Interviewer: A tryptophan stands out among the charged side chains at this site on Ribonuclease VapC from Actinomycetes.

The target sequence is: MIVVDANVLIAWWTPGDRHADLAAEILDTEDDLILHPVTLAETLVWPVREGREDEAVQDIVRLGIDRHVPLLDEPLDVARLRGTTKLRLPDAYVLATSIELNATLATFDPRLADAARERGVAVVGA

The starting minibinder, 68 residues long, is: SPEGEALVARVRELMDAGDRAGAEAALQAFLDWYYERLESKDPALELTDNDFYLWYEISYAYKVFIAQ

What do the comparisons rest on?

Designer: The structures and the effects on binding are all computed, not measured.

Interviewer: Can Y62→H in the binder be regarded as beneficial for engaging the target?

Designer: No, it is predicted to be inconsequential. Y62, on helix 3, only grazes target P15, and histidine finds no steady partner. Hydrogen bonds shift elsewhere, with no apparent net effect.

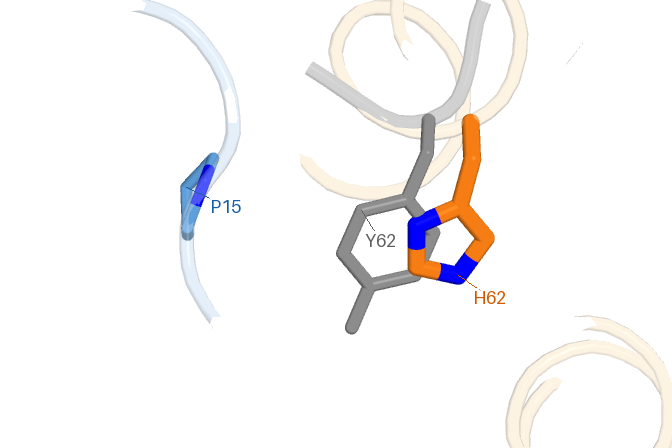
Y62→H near target P15, with the old side chain gray, the new one orange and target residues blue. The close-ups each come from a single predicted structure, whose polar contacts are dashed; a bond that most other predictions lack is treated as absent in the text.

Interviewer: Does E46→D weaken binding?

Designer: No, predicted binding looks unaffected. The shorter acid keeps this loop position's salt bridge to target R111.

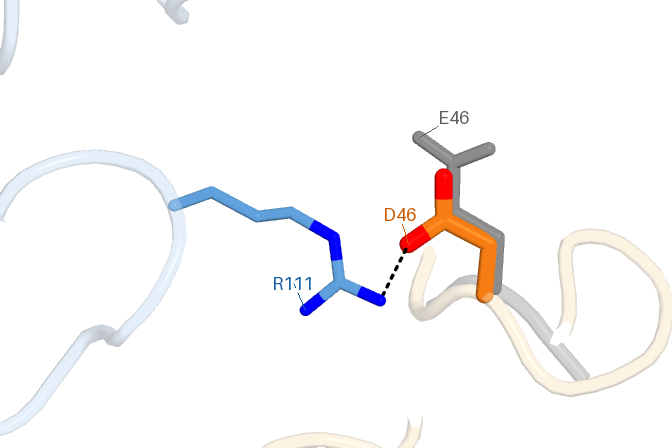
E46→D beside target R111.

Interviewer: If Y53→L goes in, is the complex more or less stable?

Designer: About equally stable, as modelled. On helix 3, tyrosine brushes target E42 and W46, the tryptophan you mention. Leucine still brushes W46, so little is lost.

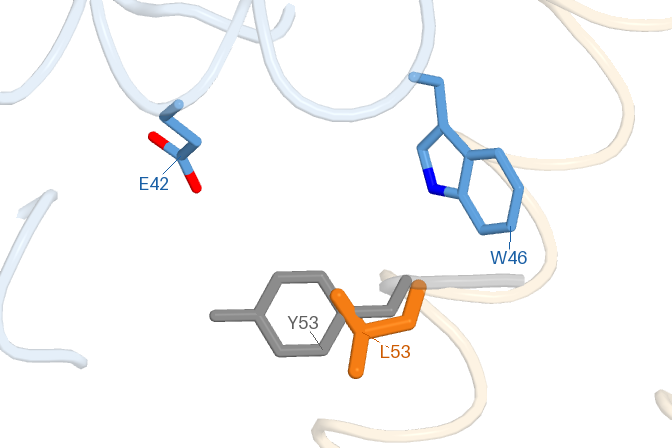
Y53→L with target E42 and W46.

Interviewer: In which direction does Y60→N push binding?

Designer: Downward, in the prediction. Y60, on helix 3, nestles among target W13, W46, P47 and E50. With asparagine, the binder cannot be placed reliably. A small polar amide probably cannot replace a broad ring against those tryptophans and the proline.

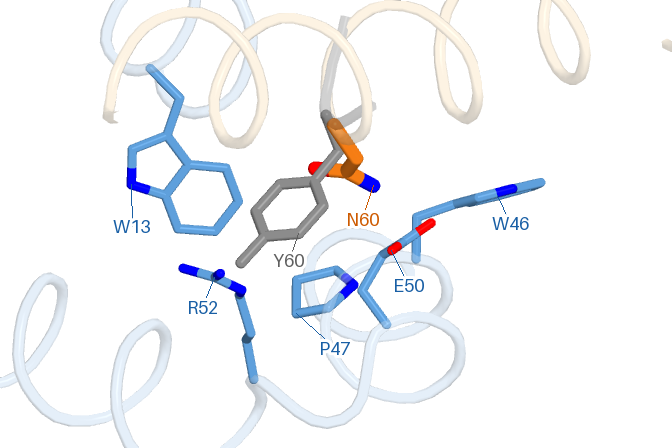
Y60→N laid onto the earlier design's pose, with target W13, W46, P47, E50 and R52.

Interviewer: Is Y62→F beneficial?

Designer: No, it makes no real computed difference. Phenylalanine skims target P15 as tyrosine does, so the hydroxyl seems dispensable.

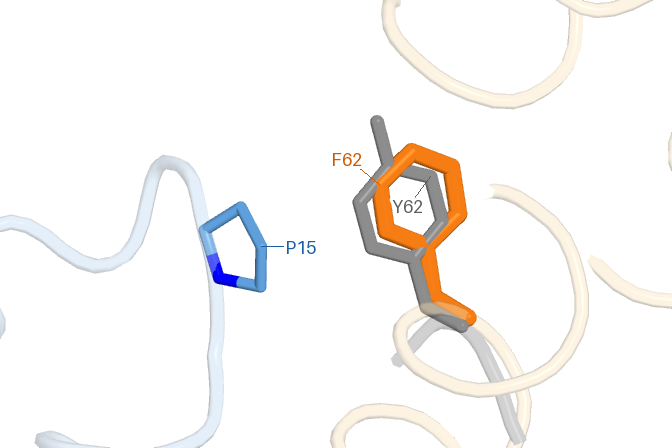
Y62→F near target P15.

Interviewer: Does E57→I weaken binding?

Designer: Yes, it is predicted to. E57, on helix 3, rests against target W46, and the isoleucine design has no dependable placement. Its branched shape may fit the ring poorly, but the contacts don't settle the cause.

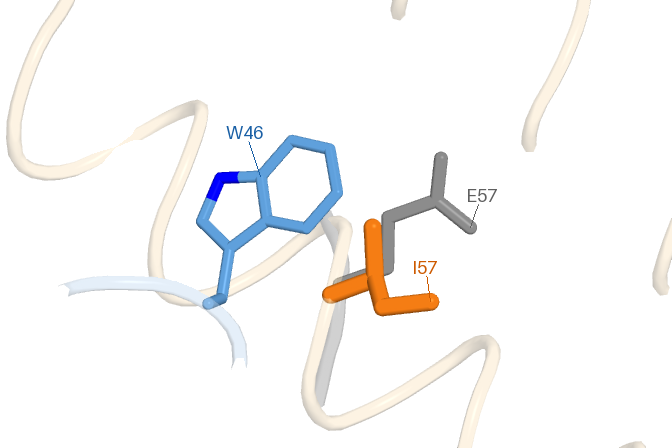
E57→I beside target W46.

Interviewer: With Y35→E, is the complex more or less stable?

Designer: Less stable, by prediction, and its geometry is uncertain. Y35, on helix 2, lies along target loop residue D17 and its neighbours R18 and H19, hydrogen bonding to D17 and H19. Glutamate removes the ring and may also repel D17.

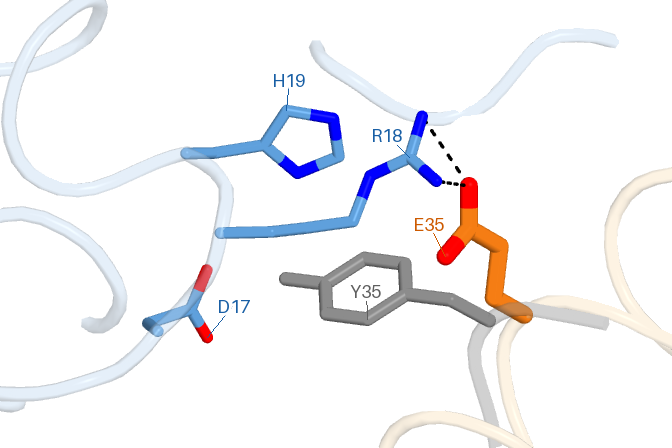
Y35→E with target D17, R18 and H19.

Interviewer: Which way does Y56→K push binding?

Designer: Sharply upward in the prediction, making this the running best. On helix 3, tyrosine contacts target A6, I10, E42 and W46, with a hydrogen bond to E42. Lysine keeps I10 and W46 and forms a salt bridge with E42. That charge pairing probably outweighs the losses, which include binder Y35's hydrogen bond to target H19 and binder D49's contact with target R88.

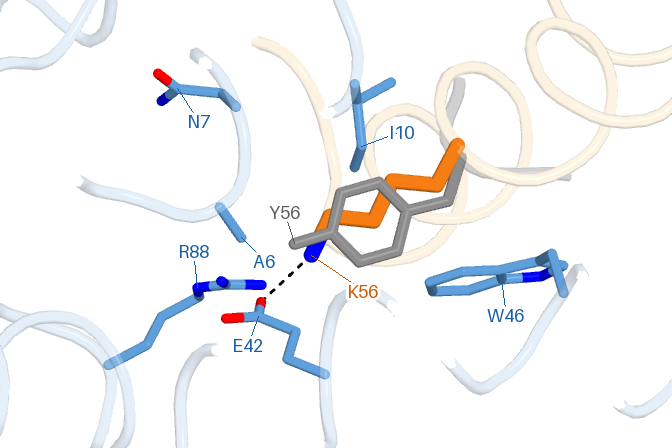
Y56→K among target A6, I10, E42, W46 and R88.

Interviewer: Can adding Y35→H + K63→L be regarded as beneficial?

Designer: No, it is predicted to be severely detrimental, and no trustworthy arrangement emerges. It replaces both the tyrosine along target D17, R18 and H19 and the helix 3 lysine against target W13, so the blame cannot be apportioned.

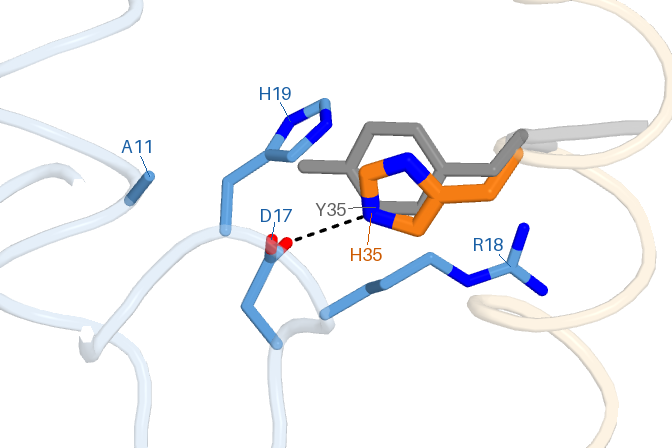
Y35→H with target A11, D17, R18 and H19.

Interviewer: Does Y53→Q + K56→I weaken binding?

Designer: Yes, in the model it does. Y53 leans on target W46 in the running best, whereas glutamine only grazes V45 and W46. Isoleucine still meets target I10 and W46 but cannot pair with E42. The missing salt bridge is a plausible cause, though neither mutation is isolated.

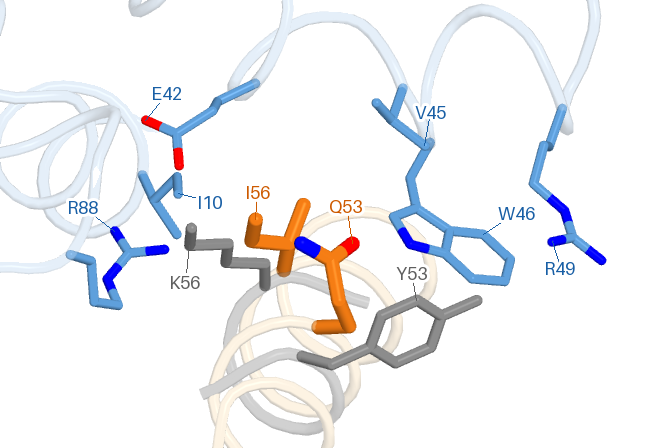
Y53→Q + K56→I with target I10, E42, V45 and W46.

Interviewer: Would L38→M make the complex more or less stable?

Designer: Less stable, as computed. L38, on helix 2, sits against target P110. Methionine also reaches target F108 and D109, while binder K56 loses touch with target W46. The contacts don't clearly explain the decline; touching more residues need not mean fitting better.

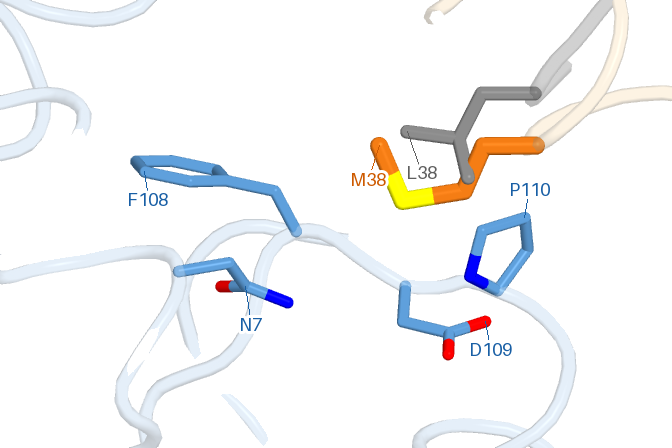
L38→M with target F108, D109 and P110.

Interviewer: Where does L38→E push binding?

Designer: Steeply downward, by prediction. Glutamate still touches target P110 but brings a negative charge close to target D109, so repulsion is likely. Binder Y53 also loses its packing against target W46.

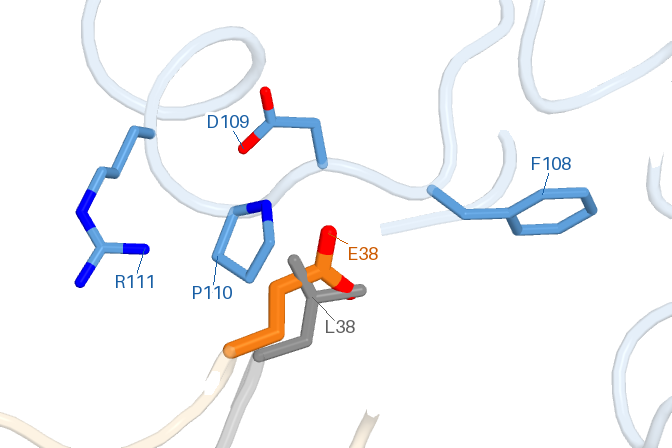
L38→E with target F108, D109, P110 and R111.

Interviewer: Does E46→M benefit engagement?

Designer: No, its predicted effect is negligible. In the running best, binder E46 lies against target R111 without a salt bridge, and methionine does the same.

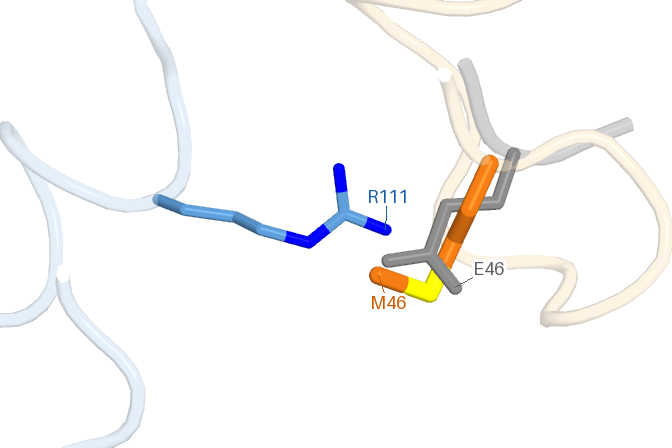
E46→M beside target R111.

Interviewer: Does Y53→D weaken binding?

Designer: No, it strengthens predicted binding and joins K56 in the running best. Both side chains rest against target W46, so the contacts leave the gain unexplained. A small acid might suit the nearby target R49, but that is conjecture.

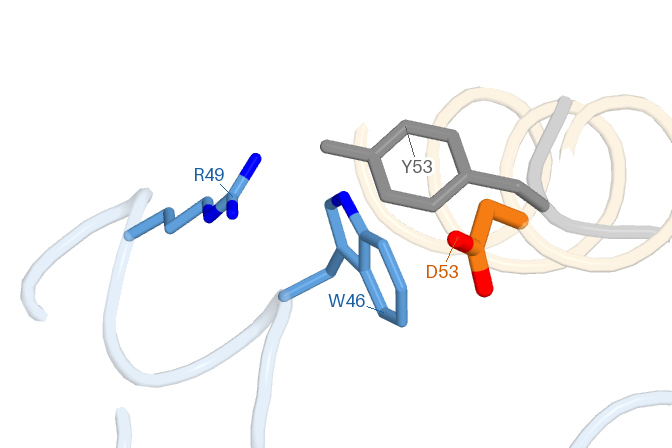
Y53→D with target W46 and R49.

Interviewer: If D53→E follows, is the complex more or less stable?

Designer: About equally stable in the model, so D53 stays. The longer acid only skims target W46, and binder K56 loses that contact, while binder R12 gains a salt bridge to target E50. These shifts may cancel.

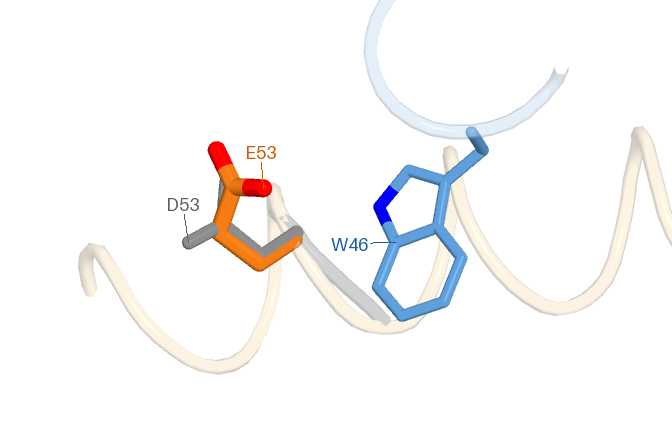
D53→E beside target W46.

Interviewer: In which direction does Y60→K move binding?

Designer: Far downward, as predicted, with no reliable placement. Here the tyrosine touches target W13, W46, P47, E50 and R52. Lysine, like asparagine, presumably lacks the flat surface to span them.

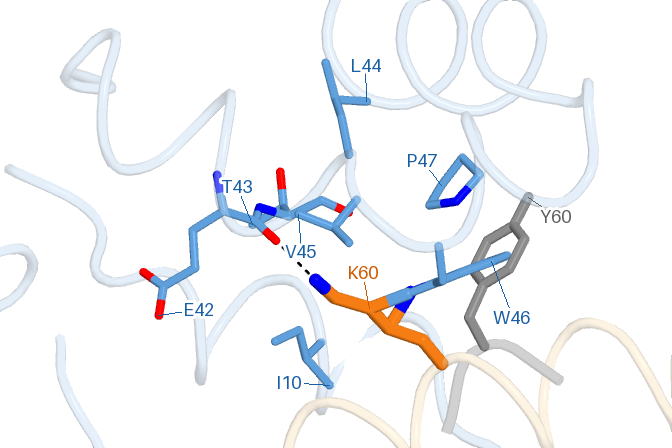
Y60→K with target I10, E42, W46 and P47.

Interviewer: Can S40→W + K56→L be regarded as beneficial?

Designer: No, it is expected to be highly detrimental. Loop position 40 keeps its backbone hydrogen bond to target R111. Leucine retains target I10 but gives up W46 and the E42 salt bridge. Binder D49 also loses its bridge to target R88, and binder D53 its contact with W46, although binder F52 gains target E42. Losing the lysine is the likelier cause, but the added tryptophan may contribute.

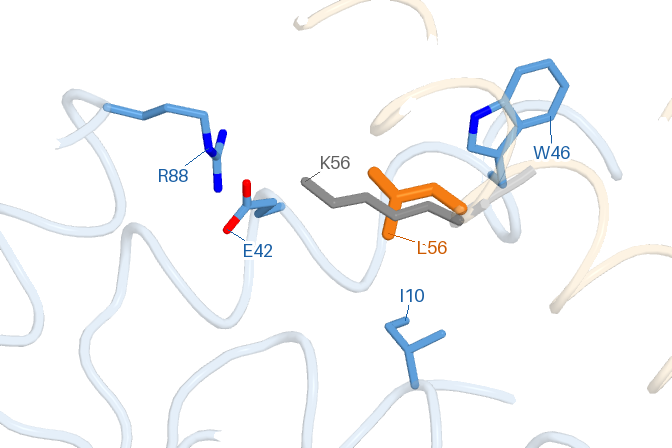
K56→L with target I10, E42, W46 and R88.

Interviewer: Does A61→K + I66→A weaken binding?

Designer: No, it strengthens modelled binding, and both helix 3 mutations enter the running best. A61 hardly reaches target E50, whereas lysine lies against W46 and E50, though binder K56 loses W46. Position 66 only grazes target P15 before and after. Lysine's reach may explain the gain, but neither mutation appears alone.

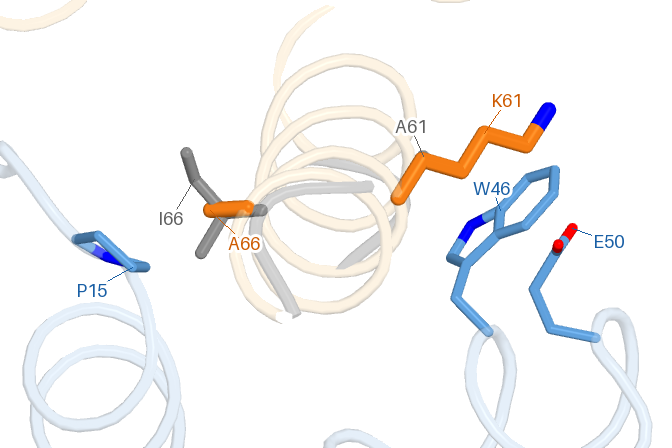
A61→K + I66→A with target P15, W46 and E50.

Interviewer: Which design ranks highest overall?

Designer: The one carrying Y53→D + Y56→K + A61→K + I66→A. It is predicted to bind far better than the start, with a confidently modelled interface.

Its sequence is: SPEGEALVARVRELMDAGDRAGAEAALQAFLDWYYERLESKDPALELTDNDFDLWKEISYKYKVFAAQ

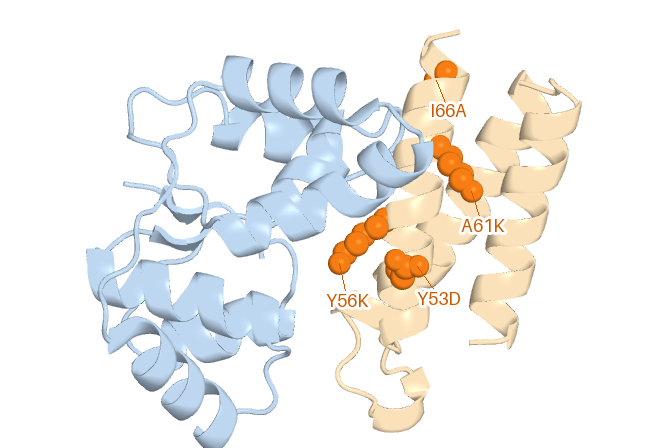
The final complex, with the target pale blue, the binder pale orange and side chains differing from the start as orange spheres.

Interviewer: So what does this target want from a binder?

Designer: The predictions favor lysine at binder position 56, whose hydrocarbon stem can rest on target I10 while its charge meets E42. They favor tyrosine at 60, against target W13, W46 and P47, and at 35, along target D17, R18 and H19. Leucine suits position 38, against target P110. Around target W46, they favor glutamate at 57, an acid at 53 and possibly lysine at 61. In the final model, binder D53 also hydrogen bonds to that tryptophan.

Binder positions 46 and 62 tolerate the replacements tried. The predictions argue against trading the tyrosines at 35 and 60 for small polar or charged side chains, putting methionine or an acid at 38 beside target D109, and, probably, leaving target E42 facing a purely hydrophobic residue at 56.